Reading the interface between a minibinder and a hydrolase

A methionine on one helix of this hydrolase offers a flexible, oily surface for a partner to rest against. Around it lie stretches of loop with accessible backbone and acidic side chains, and further along is a short helix carrying a proline and a valine. The binder is a helical miniprotein of 66 residues. All structures here are models, and whether a mutation strengthens, weakens or maintains binding is decided by computation, not measurement.

Target sequence: METDYKIIAVDFDGTLCYSNWPDLGAPNKTLIEYLIKEKAAGNKLILWTCRAGQALMDATRWCEDHGVSFDAVNDNLPEIVELYGNNSRKITCDLYIDDRSVYIDAMGNLQGAAL

Starting binder sequence: NIAYKARVIHNKVNLIILQKGDVKAAKEKLKEMLKGFSEEDIKKIKKIIKEKFKEMGMEEYFEKLQ

Folding the sequences together gives this model.
Amino acid sequence: METDYKIIAVDFDGTLCYSNWPDLGAPNKTLIEYLIKEKAAGNKLILWTCRAGQALMDATRWCEDHGVSFDAVNDNLPEIVELYGNNSRKITCDLYIDDRSVYIDAMGNLQGAAL
Amino acid sequence: NIAYKARVIHNKVNLIILQKGDVKAAKEKLKEMLKGFSEEDIKKIKKIIKEKFKEMGMEEYFEKLQ
């Protein structure tokens, strides 16, 4: 079972929502528009957040209010678990979107804001 | 196979709760997706689902689905 779609894992606080815990904040409109387009194109979205319980519900409801619905929350998509035969804690995806990240570019160099 | 089914059921049911806040609809979805399983398999599925809800801080919602 091979997926024909991209899987995008995205954080909430500081990424989708410029929150100041415990308060919600301004939306990252550019990112929200991007994610809406990706979902409309048939790609899958995973919310990958440190939030749990009511705080998690607050975040998902906020996202719904801004037009973003997820295909999984803090978990791998079920079909990925079936494909690999286990459910790793690390999310399997094609793209991680998080304000607190450093990535390795095609040259092998570190990139990102927090160097 | 039962573990995979439980993960699918949890995902569908939990998204209804998280994104719509609709426990009644989530309960109906759970009932629908459990159709055709034996009582023994339903027990196994519910055990796995309970653990998943607990991991997310959502155990109270699993109890409401019973």
């Amino acid at each position: 079972m091979e997926t024909d779609y991209k899987i995008i894992a995205v954080d909430f606080d500081g990424t989708l929502c410029y929150s100041n815990w415990p308060d919600l904040g301004a939306p990252n409109k550019t990112l929200i528009e991007y994610l809406i387009k990706e979902k409309a194109a048939g790609n899958k979205l995973i919310l990958w957040t440190c939030r749990a319980g009511q705080a998690l519900m607050d975040a998902t409801r906020w996202c719904e209010d801004h037009g973003v619905s997820f295909d999984a929350v803090n978990d791998n998509l079920p079909e990925i678990v079936e494909l690999y035969g286990n459910n790793s804690r690390k999310i399997t995806c094609d793209l991680y979107i998080d304000d607190r990240s450093v990535y390795i570019d095609a040259m092998g160099n570190l990139q990102g804001a927090a160097l | 196979n039962i573990a995979y089914k439980a993960r699918v059921i949890h995902n569908k049911v939990n998204l209804i709760i998280l994104q719509k806040g609709d426990v009644k609809a989530a309960k109906e979805k759970l009932k629908e997706m459990l159709k055709g399983f034996s009582e023994e398999d339903i027990k196994k599925i519910k055990k796995i689902i309970k653990e998943k809800f607990k991991e997310m801080g959502m155990e109270e919602y699993f109890e409401k689905l019973q």

The binder's first helix runs across the site, while its third and fourth helices meet the target near Asp75, Gly53 and that methionine, Met57. Mutations are always in the binder. Each design is made from and compared with the reference, meaning the best design so far.

The first design is Leu18Tyr/Tyr61Lys. Leu18 nestles among the target's Leu56, Met57, Thr60 and Val73, with a backbone hydrogen bond to Thr60, and Tyr61 leans on Met57. Together the mutations are predicted to diminish binding sharply. No reliable bound arrangement emerges, so new contacts cannot be read. Tyrosine may be too bulky for the leucine's niche, and lysine may cover the methionine poorly, but either could be responsible.

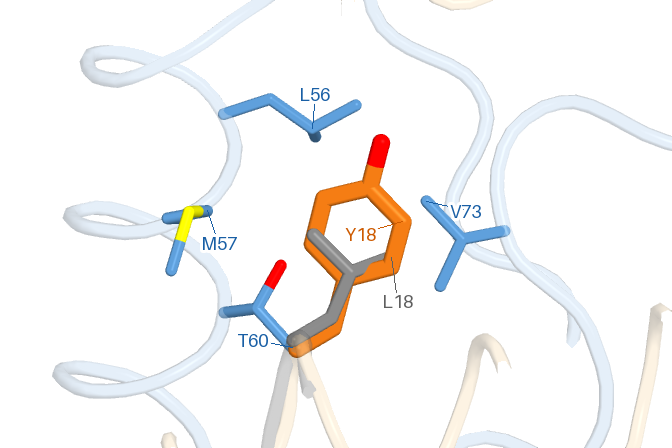
Leu18Tyr beside target Leu56, Met57, Thr60 and Val73, with the old side chain gray, the new one orange and the target's residues blue. In every panel, a dashed line is a polar contact in that particular model; the text counts only contacts that most of the models share.

In Tyr4Phe/Gln19Leu, both original residues make polar contacts. Tyr4 lies against the target's Pro78 and Glu82 and hydrogen bonds to the latter; Gln19 touches Glu64 and Ser69 and hydrogen bonds to the backbone of Phe70. A steep loss of binding is predicted, again without a trustworthy model of the complex. Neither replacement side chain can form hydrogen bonds, which is a plausible cause, though the two effects cannot be separated.

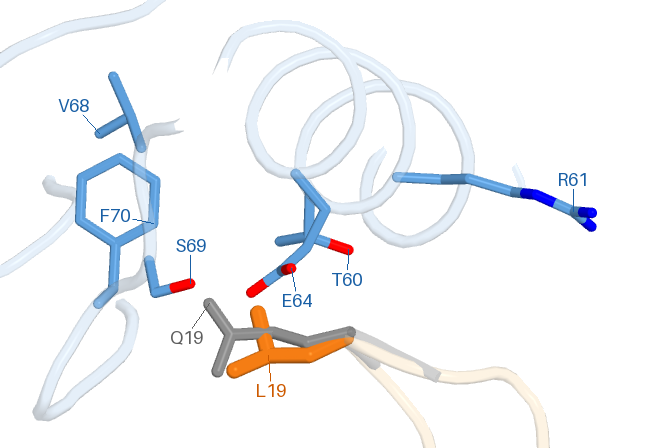
Gln19Leu with target Thr60, Arg61, Glu64, Val68, Ser69 and Phe70.

Arg7Glu reverses the charge of a first-helix residue that rests on the target's Val81. This is predicted to boost binding, and the design becomes the reference. Glu7 keeps the Val81 contact and adds a hydrogen bond to the target's Asn87, whose amide can donate to a carboxylate. That bond seems to outweigh the cost of sitting near the negatively charged Asp75.

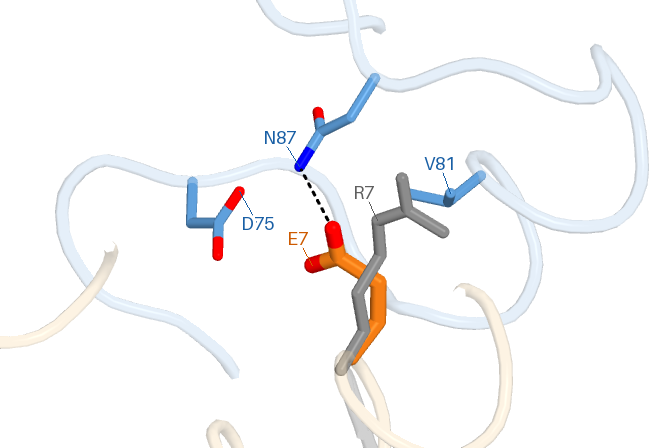
Arg7Glu with target Asp75, Val81 and Asn87.

Gln19Asp alters the glutamine that contacts the target's Glu64, Ser69 and Phe70 and, in this reference, also makes a backbone hydrogen bond to Arg61. The mutation is predicted to diminish binding. Asp19 loses those contacts and places a negative charge near Glu64. Being shorter and lacking an amide donor, it probably cannot do the glutamine's job, and repulsion may add to the cost.

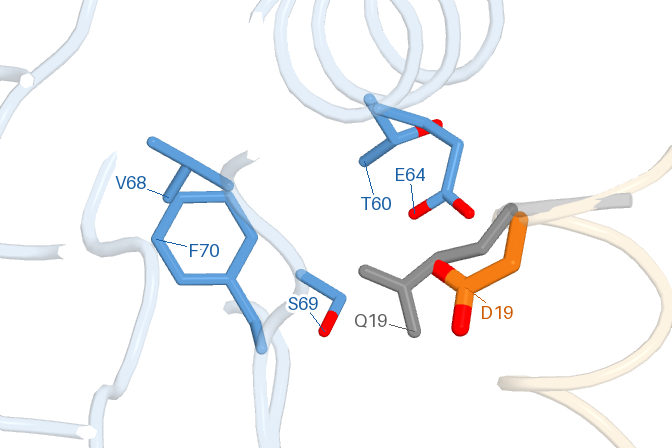
Gln19Asp with target Thr60, Glu64, Val68, Ser69 and Phe70.

Glu39Lys reverses a charge on the third helix, at a position with no persistent target contact. The calculation predicts a boost in binding, so Lys39 joins Glu7 in the reference. The lysine makes no lasting contact either. A more positive binder might suit this acidic site from a distance, but the contacts offer no explanation.

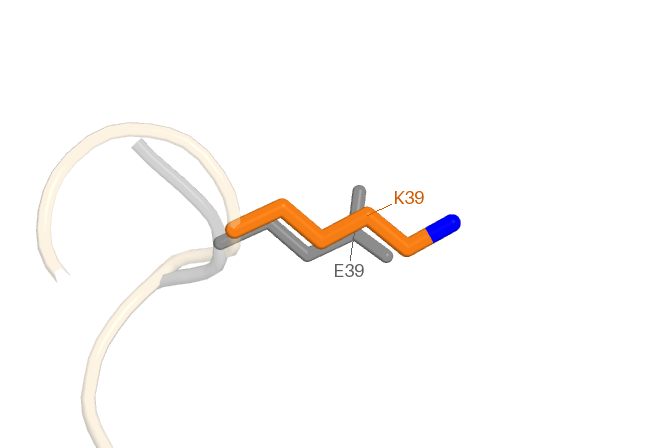
Glu39Lys, with no target residue near enough to draw.

Lys52Arg exchanges one basic residue for another where the third helix forms a salt bridge to the target's Asp75. Binding is predicted to diminish. Arg52 finds no steady partner, and the first helix shifts: Tyr4 gives up Pro78 and its hydrogen bond to Glu82 for contacts with Val81 and Gly85, while Glu7 leaves Val81 and settles against Asn87. Charge alone appears insufficient, perhaps because arginine's broad, flat tip cannot sit where lysine's compact one does.

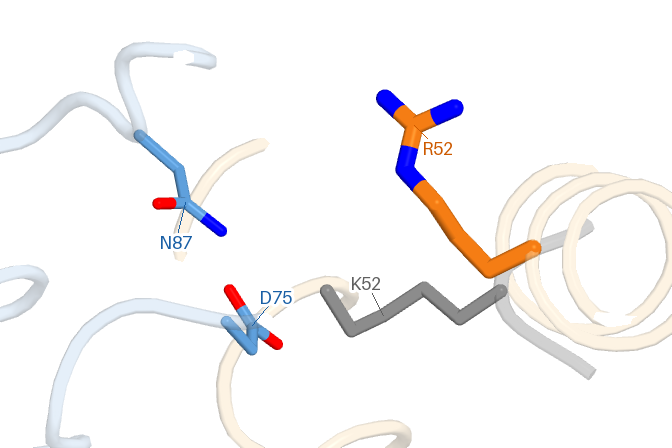
Lys52Arg with target Asp75 and Asn87.

Leu18Ile/Lys20Arg pairs a change to the leucine in the Met57 patch with one to a lysine that only grazes the target's Arg61 and Glu64. The pair is predicted to diminish binding greatly. Ile18 retains Met57, Thr60, Val73 and the backbone hydrogen bond but loses Leu56, and Arg20 just brushes Arg61. Isoleucine branches closer to the backbone and may fill the niche less well, although a contribution from Arg20 cannot be excluded.

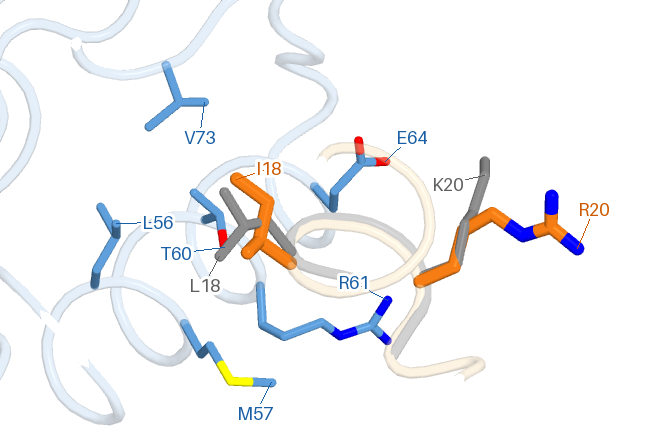
Leu18Ile/Lys20Arg with target Leu56, Met57, Thr60, Arg61, Glu64 and Val73.

Val8Ala trims a side chain that, in this reference, only skims the target's Pro78. Predicted binding is essentially unchanged, and the reference keeps valine. Ala8 skims the same proline, while Tyr4 loses Pro78 and its Glu82 hydrogen bond and picks up Gly85. Position 8 seems to contribute little directly here.

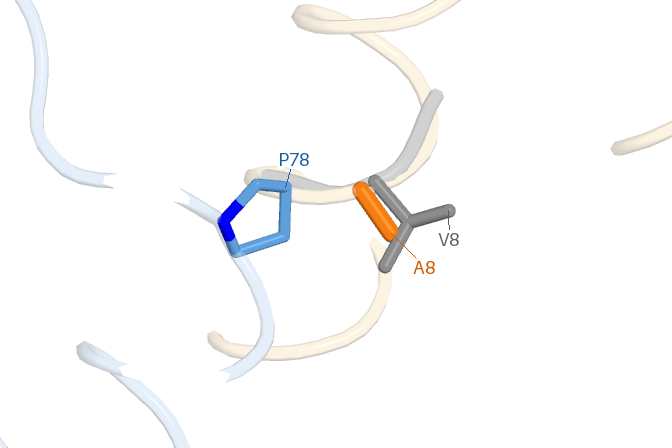
Val8Ala with target Pro78.

Leu30Phe enlarges a second-helix residue that has no regular contact with the target. It is predicted to leave binding about where it was, and is not adopted. Phe30 also stays off the interface. Elsewhere, Glu7 loses the target's Val81, and Met58 loses Gly53 and Met57, apparently at little net cost.

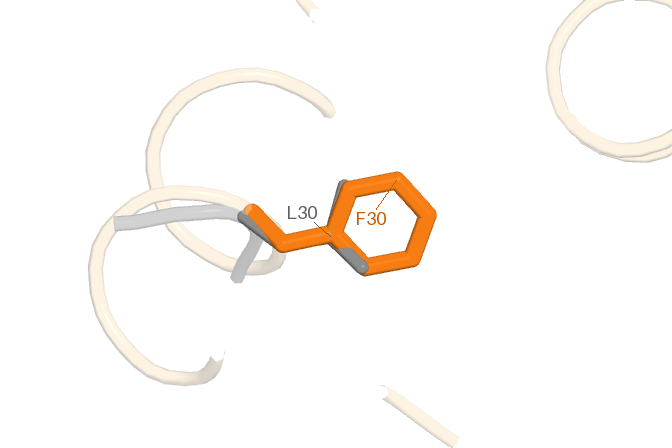
Leu30Phe, with no target residue within drawing range.

Lys52Tyr puts an aromatic ring in place of the lysine paired with the target's Asp75. The prediction is for severely diminished binding. Tyr52 holds no contact, and the binder's Leu18 slips off Met57, although Val8 moves onto Pro78. A neutral hydroxyl is probably a poor substitute for a positive charge beside the aspartate.

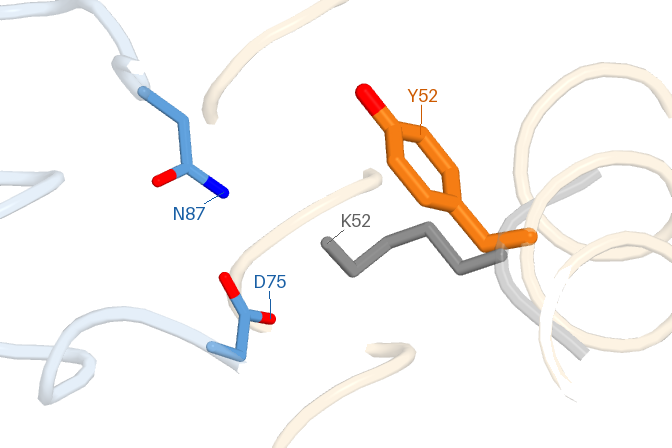
Lys52Tyr with target Asp75 and Asn87.

Glu7Arg restores the original residue where glutamate touches the target's Val81 and hydrogen bonds to Asn87, close to Asp75. The reversal is predicted to diminish binding. Arg7 lies against Val81 and Asn87, and Val8 gains Pro78, but the hydrogen bond is gone and no salt bridge to Asp75 forms. This agrees with the earlier comparison and suggests that accepting a bond from Asn87 matters more than complementing the nearby charge.

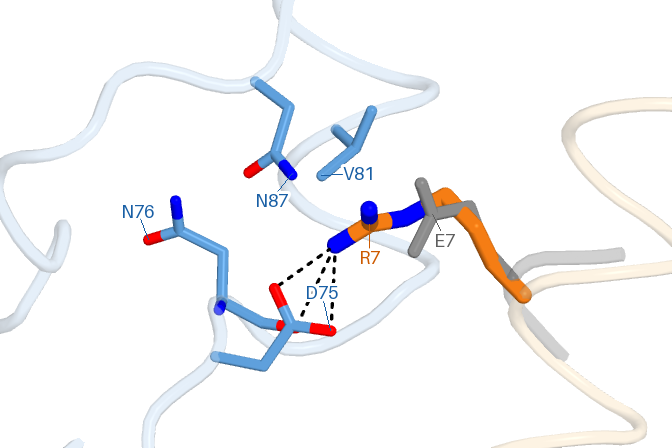
Glu7Arg with target Asp75, Asn76, Val81 and Asn87.

Leu30Phe/Asp41Asn combines the second-helix mutation with the removal of a negative charge on the third helix; neither original residue is in steady touch with the target. This combination is predicted to boost binding, and both mutations enter the reference. The new residues remain off the interface, while Met56 loses the target's Asn74 and Met58 loses Gly53, so contacts do not account for the gain. Because Leu30Phe alone made little difference, Asp41Asn is implicated, either by itself or together with Phe30.

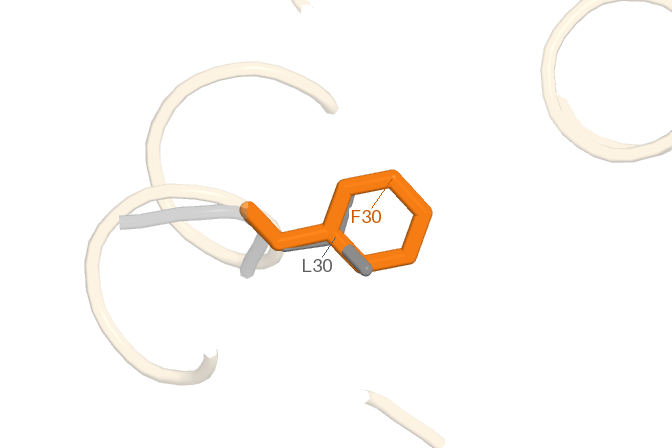
Leu30Phe from the Leu30Phe/Asp41Asn design, with no target residue close enough to show.

Val8Ala is now made in this updated reference, where the valine still has only a glancing contact with the target's Pro78. This time it is predicted to diminish binding. Ala8 still grazes the proline, and the binder's Leu15 and Met56 gain contacts with Ala72 and Asn74, respectively. Nothing there explains the loss, but the two results show that a mutation's predicted effect can depend on the surrounding sequence.

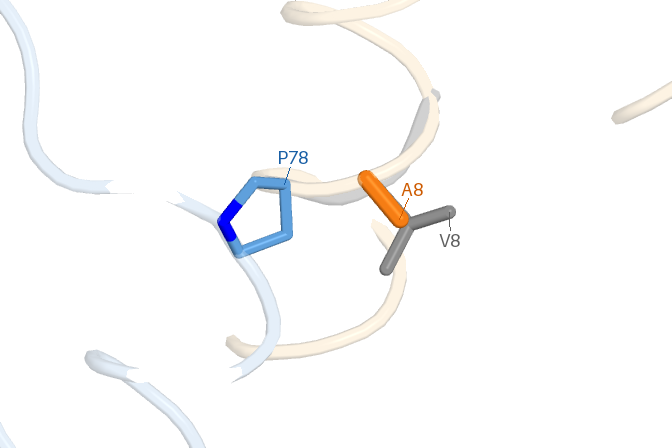
Val8Ala in the updated reference, with target Pro78.

Gln66Asn shortens the binder's C-terminal residue, which has no settled contact with the target. No appreciable change in binding is predicted, and glutamine stays. Asn66 is equally uninvolved, as one might expect of a similar amide at a chain end.

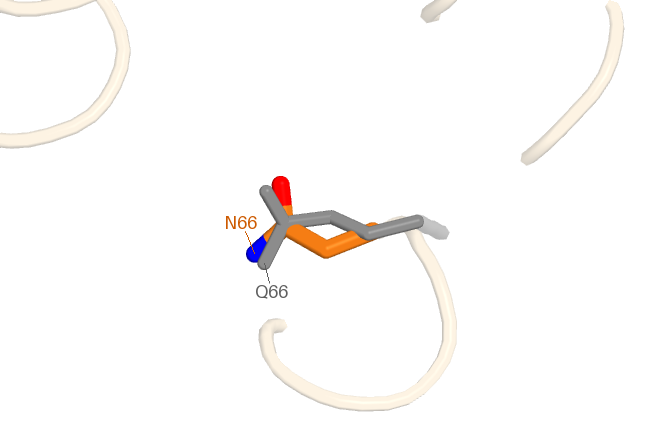
Gln66Asn, with no target residue nearby to draw.

Leu15Met gives a longer, unbranched side chain to the first-helix position that rests on the target's Asp71. Predicted binding diminishes drastically. Yet Met15 reaches Phe70, Ala72 and Val73 as well as Asp71, and Gln19 also comes to lie against Phe70. More contact need not mean a better fit: methionine may crowd this loop, or pay for its flexibility in being held still.

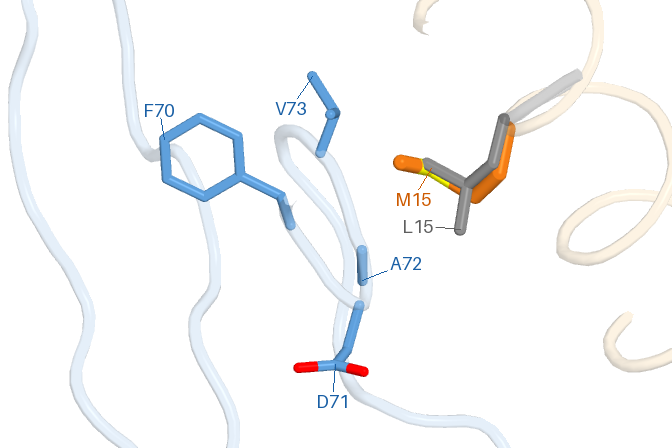
Leu15Met with target Phe70, Asp71, Ala72 and Val73.

Lys52Leu places a hydrophobic residue at the salt bridge to the target's Asp75. It is predicted to diminish binding by a wide margin. Leu52 makes no stable contact, and Asn11 loses its hydrogen bond to the Asp71 backbone. New contacts from binder Tyr4 to Asn86 and Val8 to Val81, plus a salt bridge from Lys5 to Glu82, evidently do not compensate. Arginine, tyrosine and leucine all forfeit the Asp75 pairing, making its loss the likeliest common cause.

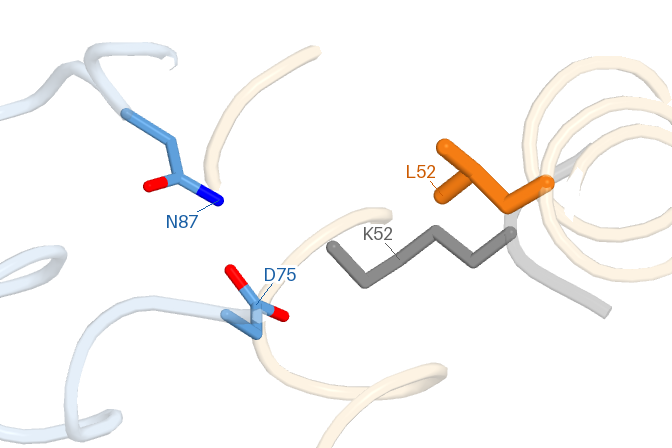
Lys52Leu with target Asp75 and Asn87.

The best design overall carries Arg7Glu/Leu30Phe/Glu39Lys/Asp41Asn. It is predicted to bind far better than the starting design, with a confidently modelled interface.

Final binder sequence: NIAYKAEVIHNKVNLIILQKGDVKAAKEKFKEMLKGFSKENIKKIKKIIKEKFKEMGMEEYFEKLQ

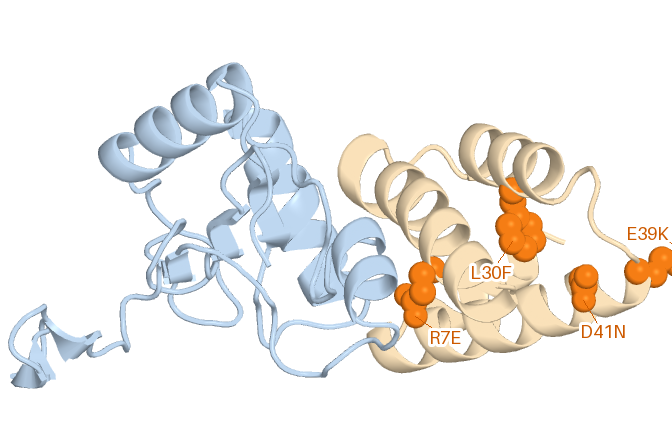
The final complex, with the target pale blue, the binder pale orange and the side chains that differ from the start as orange spheres.

For this target, the predictions favor lysine at binder position 52 to pair with Asp75, glutamate at 7 to hydrogen bond with Asn87, glutamine at 19 to reach the Phe70 backbone, and leucine at 15 against Asp71. They also favor retaining Leu18 and Tyr61 on the Met57 patch and Tyr4 by Pro78 and Glu82, though these were changed only in pairs. Binder Asn11 and Met56 supply hydrogen bonds to the target's backbone and Met58 helps cover Met57, but none was varied. Valine is the safer choice at 8, and away from the interface the models prefer Lys39 and the Phe30/Asn41 pair. The changes they suggest avoiding are anything that breaks the Asp75 salt bridge, even arginine, an aspartate facing Glu64, and a methionine at 15, however much extra surface it touches.